A tryptophan on one strand of nuclear transport factor 2, the target here, marks a site where hydrophobic side chains lie among polar and acidic loop residues.

Target sequence, from ray-finned fish: MAEKPIWEQIGSGFVQHYYHQFDTDRVKLADLYTDASCLTWEGEGFQGKNAIMTKLNSLPFQTIQHSITAQDHHPTPDNCVMSMVMGQLKADQDQVMGFQQVFLLKNLDNKWVCTNDMFRLALHNFGA

Starting minibinder, 63 residues: NIKRARLIRQYKKALRNFKRAVKKLRDFKKSDKGKDPVKERWALLKIHMYALYLRRLARKIAQ

Co-folded model of the target and the binder:
Amino acid sequence: MAEKPIWEQIGSGFVQHYYHQFDTDRVKLADLYTDASCLTWEGEGFQGKNAIMTKLNSLPFQTIQHSITAQDHHPTPDNCVMSMVMGQLKADQDQVMGFQQVFLLKNLDNKWVCTNDMFRLALHNFGA
Amino acid sequence: NIKRARLIRQYKKALRNFKRAVKKLRDFKKSDKGKDPVKERWALLKIHMYALYLRRLARKIAQ
């Protein structure tokens, strides 16, 4: 029987939705962040939904596609879900780049949102 | 051998793309549009990625 733990279901569902939304209509990612959310993007910190969305919308590609290589999900003691993603992305016609990303997911008003987000290009790993 | 020839073709294509990315950054920095630090950071990350990719291909070709 292939019944998964609830945190794996929550995490994988969020991650699938996140990258689909990122790749099709990046502006709508705002619904997945809050005023308390923080992002570290390649070592630079951004605090709050507005700063996060300004950064993500400033990225200078016209098209992007993410593909997930691996993902892991853990429950936290305070009823959040920690999700780690390893994958590849292709921006415009550039060579595929690896990436890694960690999300902390919190349920607010029956909606899973991202309160912590850490993203890096996998510039040290070119095995995939 | 076929595998080595394929790697050399990949290397040559990646080298062209690397050179194009470097040229685009140089042209961008000469224009008034080169005052956008987000675009500059992204361009530098792409150049770094291509440099590492070329290094990996070169190591595979040398095997």

The binder initially meets the target through its second helix. Each candidate adds mutations to the baseline, the best binder so far. All structures and binding effects are computed rather than measured, and may be mistaken.

## Candidate 1

Following Arg41 to His, Lys46 to Asn and Met49 to Val, the complex is predicted to be less stable. In the baseline, Arg41 and Lys46 form salt bridges with target Glu42 and Asp94, while Met49 lies against target Met97, Leu123 and Phe126. The variant cannot be placed reliably. Lost charge pairing may contribute, but no single mutation can be blamed.

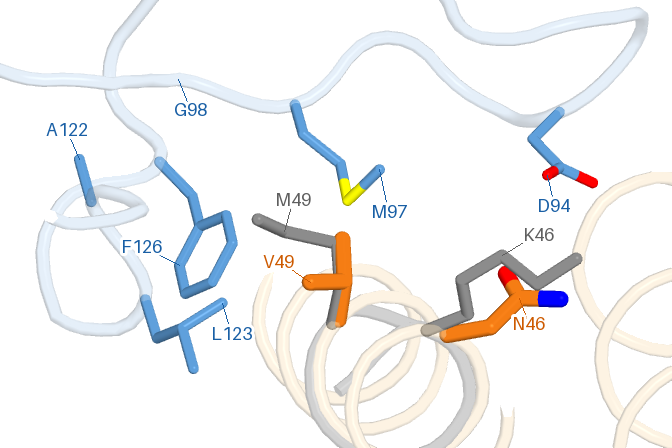
Met49 to Val and Lys46 to Asn are overlaid on the baseline pose near target Asp94, Met97 and Leu123, with old side chains gray, new ones orange and target residues blue. Here and below, any dashes link polar atoms that lie close in one sampled model; a bond that most other predictions lack is treated as absent in the text.

## Candidate 2

Judged against the baseline, Leu45 to Gln confers diminished predicted binding. The leucine rests against target Trp41, Glu42 and Leu121. No dependable pose emerges with glutamine, whose polar amide probably suits this largely hydrophobic patch poorly.

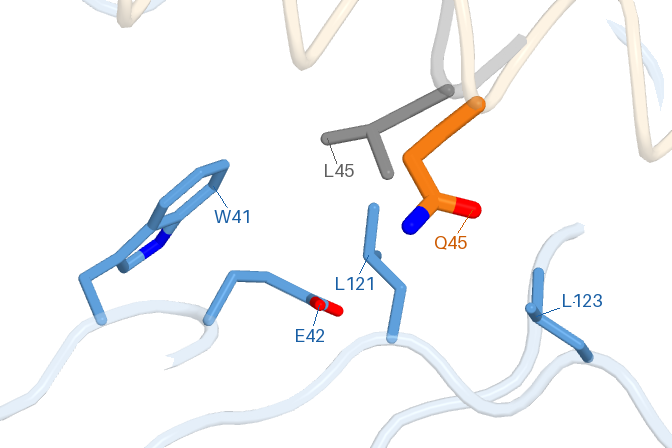
Leu45 to Gln, beside target Trp41, Glu42 and Leu121.

## Candidate 3

The Trp42 to Ile variant's engagement with the target is expected to fade. The binder's tryptophan spans target Trp41, Leu59, Pro60, Phe61 and Met97. Isoleucine is presumably too small to cover that surface, and the variant's placement is uncertain.

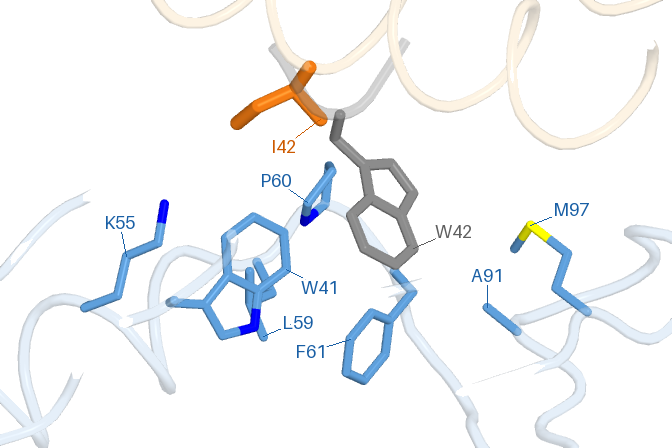
Trp42 to Ile, among target Trp41, Pro60, Phe61 and Met97.

## Candidate 4

Once Asn17 to Ser is introduced, the modelled interaction strengthens. Neither side chain at this first-helix position keeps a steady contact with the target, so the contacts leave the gain unexplained. Ser17 joins the baseline.

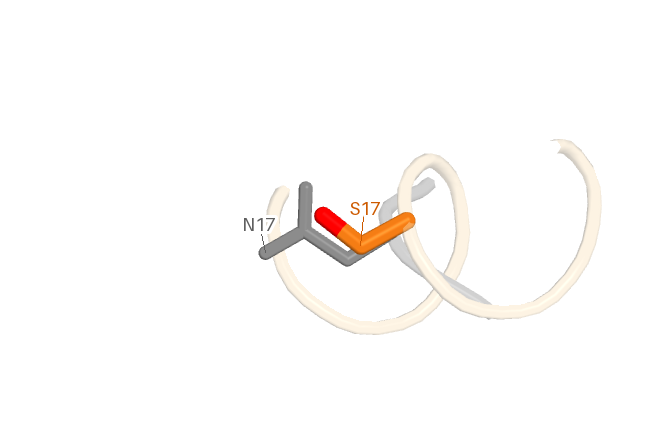
Asn17 to Ser, with no target residue close enough to draw.

## Candidate 5

Following Lys46 to Asp, Tyr50 to Phe and Leu52 to Ile, the computed complex is far less stable. Beforehand, Lys46 pairs with target Asp94, Tyr50 hydrogen-bonds to target Asp94 and Gln95, and Leu52 touches target Leu123. The new arrangement is unresolved. Repulsion between the two aspartates is plausible, though not tested alone.

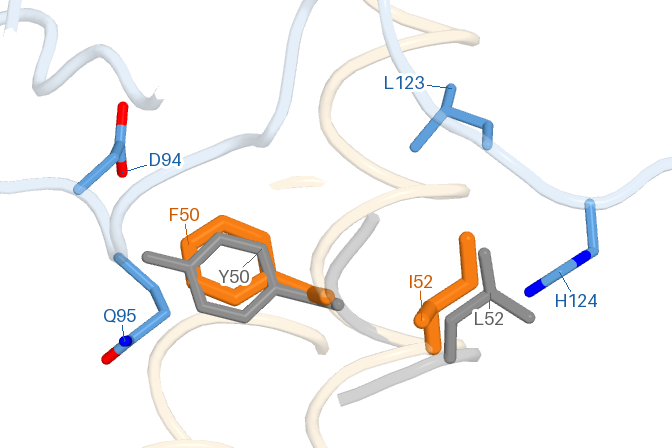
Tyr50 to Phe and Leu52 to Ile, overlaid on the baseline pose near target Asp94, Gln95 and Leu123.

## Candidate 6

Compared with the baseline, Lys60 to Glu reduces predicted binding. Neither residue, late in the second helix, steadily touches the target. Elsewhere, binder Trp42 and Tyr50 lose packing against target Ala91 and Asp94, respectively. The charge reversal may act indirectly.

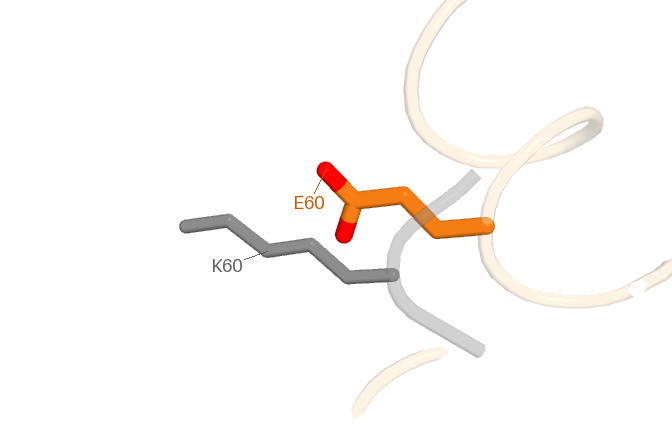
Lys60 to Glu, with no target residue nearby.

## Candidate 7

With Lys46 to Ile, Met49 to Leu and Tyr53 to Gln, engagement is expected to fade sharply. The original residues supply a salt bridge to target Asp94, packing against target Gln95 and Met97, and a hydrogen bond to that glutamine. The variant has no trustworthy pose, and the three effects cannot be separated.

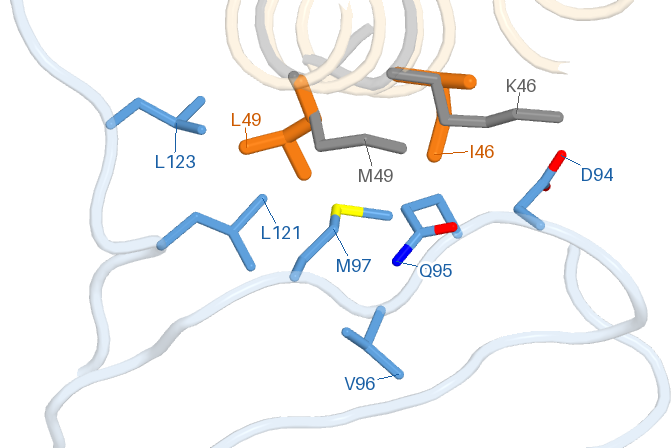
Met49 to Leu and Lys46 to Ile, overlaid on the baseline pose near target Asp94, Gln95 and Met97.

## Candidate 8

Once Leu45 to Val is introduced, the predicted interaction weakens greatly. Leucine reaches target Trp41, Glu42, Leu121 and Leu123, whereas valine yields no reliable placement. Hydrophobicity alone seems insufficient, perhaps because valine is shorter and less suited to a helix.

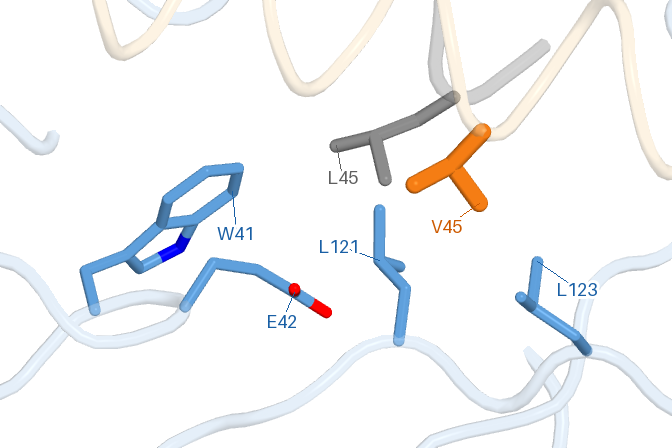
Leu45 to Val, facing target Trp41, Glu42, Leu121 and Leu123.

## Candidate 9

Following Tyr50 to Phe, the modelled complex is more stable. Hydrogen bonds to target Asp94 and the Gln95 backbone disappear, but the ring still lies against both residues and adds target Met97.

The pose also shifts. Binder Ser17 now touches target Asp94 and hydrogen-bonds to the target's Gln95 backbone, while binder Arg20 forms a salt bridge with that aspartate. Recruiting the first helix apparently outweighs the losses, which include binder Arg41's salt bridge to target Glu42. Phe50 is carried forward, and evidently does not by itself explain candidate 5.

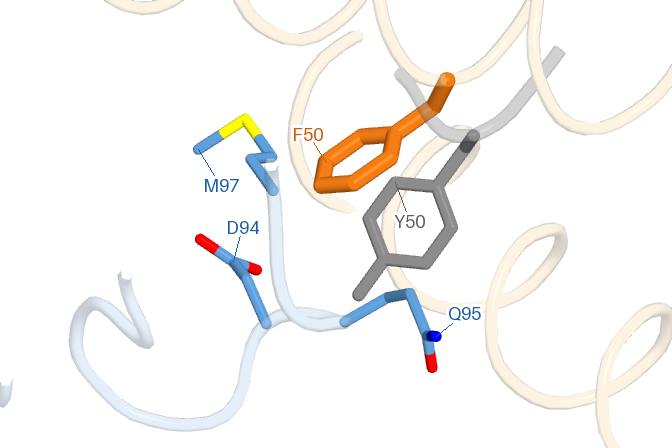
Tyr50 to Phe, beside target Asp94, Gln95 and Met97.

## Candidate 10

Judged against the baseline, Arg41 to Glu confers weaker predicted binding. Arginine hydrogen-bonds to the backbone of target Glu42. Glutamate loses that bond and sits near the like-charged target Glu44, costs that seem to exceed the value of its new salt bridge with target Lys55.

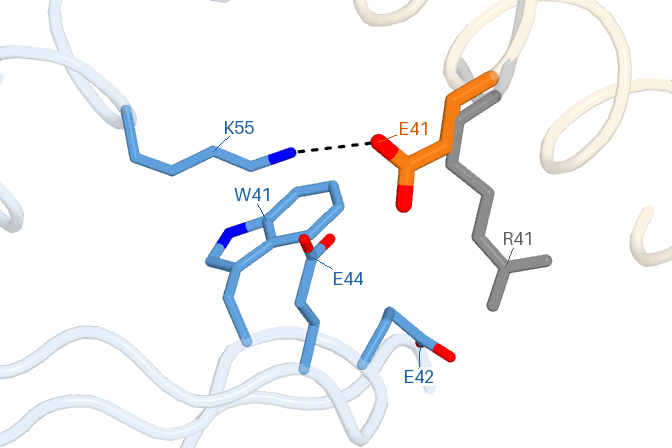
Arg41 to Glu, near target Glu42, Glu44 and Lys55.

## Candidate 11

The Ser17 to Ala variant's computed engagement falls steeply. Serine hydrogen-bonds to the backbone of target Gln95, which alanine only grazes, and binder Arg20 also loses its salt bridge to target Asp94. The hydroxyl probably helps hold the first helix against this loop.

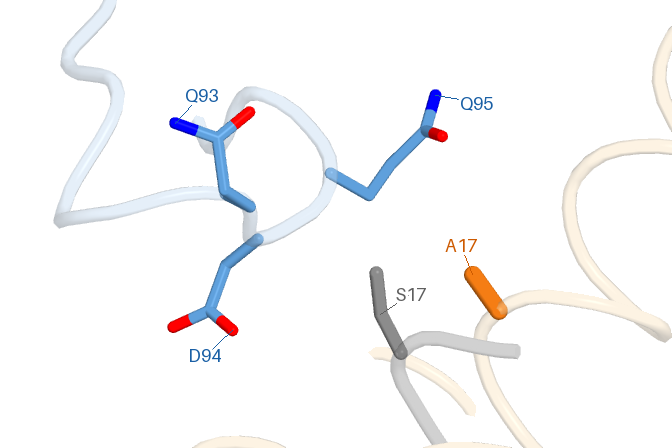
Ser17 to Ala, beside target Gln93, Asp94 and Gln95.

## Candidate 12

Once Arg55 to Lys is introduced, the predicted interaction persists essentially unaltered. Both side chains are positive, and neither makes lasting target contact from this second-helix position. The baseline keeps arginine.

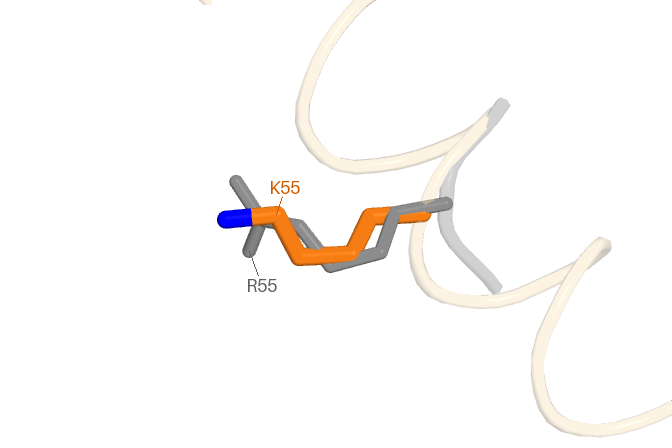
Arg55 to Lys, with no target residue in range.

## Candidate 13

Following Ala14 to Ser, the modelled complex is about equally stable. Either residue merely brushes target Gln95 from the first helix, so the added hydroxyl seems to find no useful partner. Alanine stays.

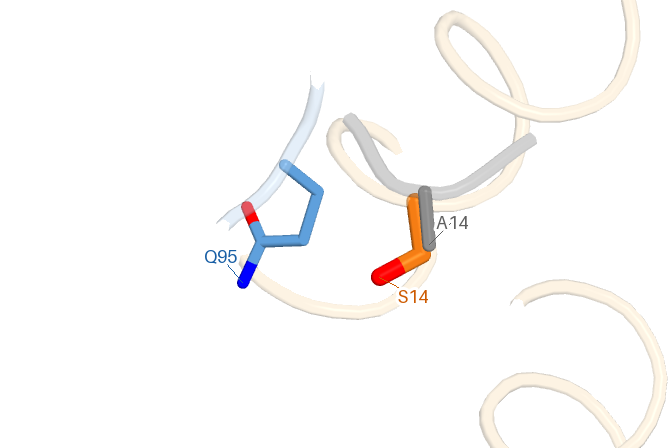
Ala14 to Ser, next to target Gln95.

## Candidate 14

Relative to the baseline, Leu45 to Phe confers greatly diminished predicted binding. Leucine fits against target Trp41, Glu42 and Leu121, while the variant cannot be positioned with confidence. The ring may be too bulky. Together with glutamine and valine, it suggests that both shape and hydrophobicity matter here.

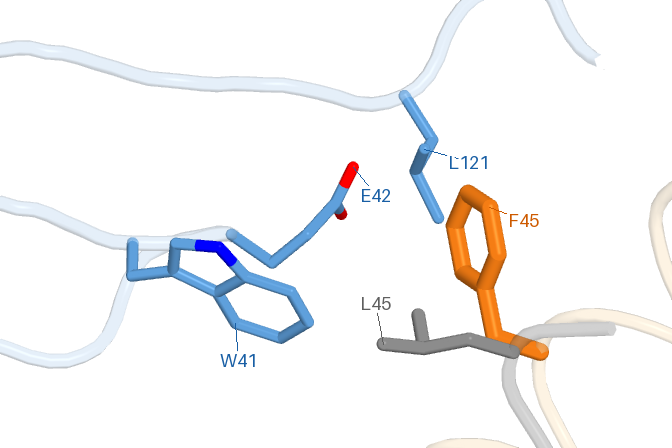
Leu45 to Phe, facing target Trp41, Glu42 and Leu121.

## Candidate 15

The Met49 to Tyr variant's engagement is predicted to intensify. Methionine contacts target Met97, Leu121, Ala122 and Leu123. Tyrosine keeps the first and last of these and hydrogen-bonds to the backbone of target Gly98. That bond plausibly outweighs the lost packing, including some by binder Leu52 and Tyr53. Tyr49 enters the baseline.

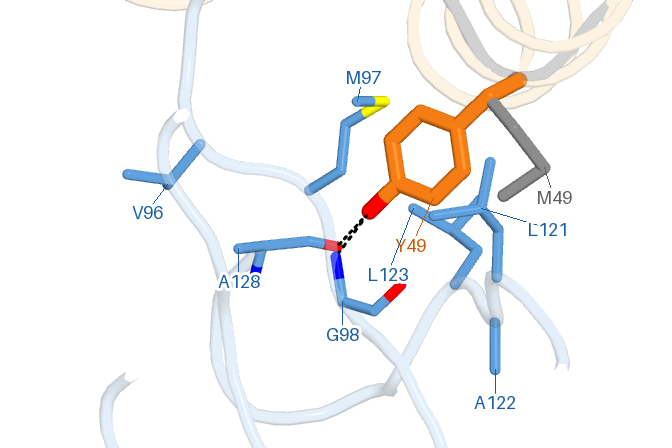
Met49 to Tyr, among target Met97, Gly98 and Leu123.

## Candidate 16

Once Arg20 to Glu, Phe50 to His and Leu52 to Ala are introduced, the computed interaction weakens. Positions 20 and 50 both lose contact with target Asp94, while position 52 still only skims target Leu123. Binder Lys24 gains a salt bridge to that aspartate, but binder Ser17 loses its bond to the target backbone. A disturbed hold on this loop may be responsible, though no mutation is isolated.

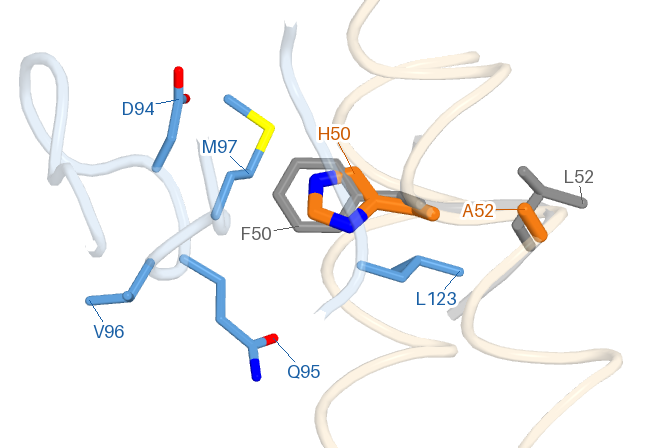
Phe50 to His and Leu52 to Ala, near target Asp94, Gln95, Met97 and Leu123.

## Candidate 17

Following Lys13 to Leu, Phe28 to Leu and Val38 to Ala, the complex is predicted to be more stable. In the first helix, position 13 still rests on target Gln95 and position 28 still lacks steady contact. In the second, Ala38 retains target Ser58 but gives up target Leu59. These contacts do not explain the gain or single out a mutation. All three are kept.

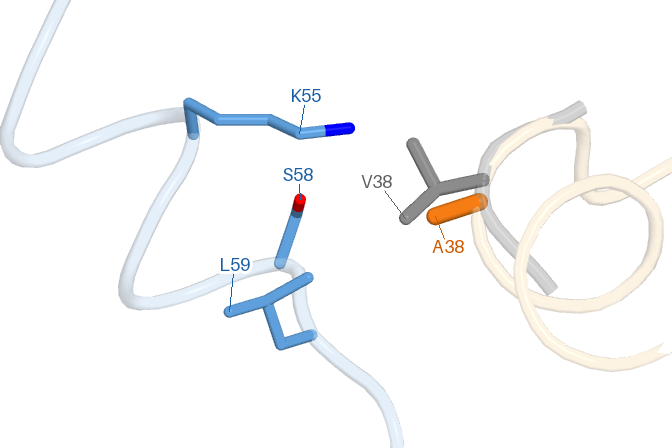
Val38 to Ala, beside target Lys55, Ser58 and Leu59.

## The resulting binder

Candidate 17 is the best design overall, with far better predicted binding than the start. It carries Lys13 to Leu, Asn17 to Ser, Phe28 to Leu, Val38 to Ala, Met49 to Tyr and Tyr50 to Phe.

Final sequence: NIKRARLIRQYKLALRSFKRAVKKLRDLKKSDKGKDPAKERWALLKIHYFALYLRRLARKIAQ

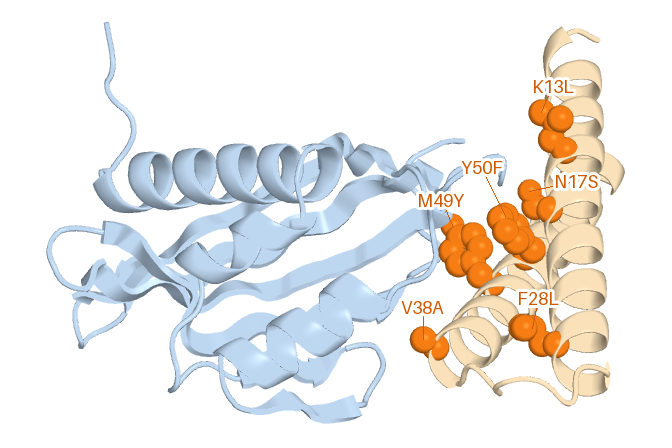
The whole final complex, with the target pale blue, the binder pale orange and side chains that differ from the start as orange spheres.

The predictions favor a hydrophobic core on the binder's second helix: a broad tryptophan at 42 against target Trp41, Pro60, Phe61 and Met97, with leucine beside it at 45. They prefer tyrosine at 49, where it can bond to the backbone of target Gly98, but phenylalanine at 50, against target Asp94, Gln95 and Met97.

Around that core, they favor serine at 17 for the backbone of target Gln95, and positive side chains facing the target's acids. In the final model, binder Arg41 pairs with target Glu44, and binder Arg20 and Lys46 pair with target Asp94, although positions 20 and 46 are only mutated alongside others. The predictions argue against shrinking position 42, placing a polar, shorter or bulkier residue at 45, removing the hydroxyl at 17, or putting glutamate at 41 or 60.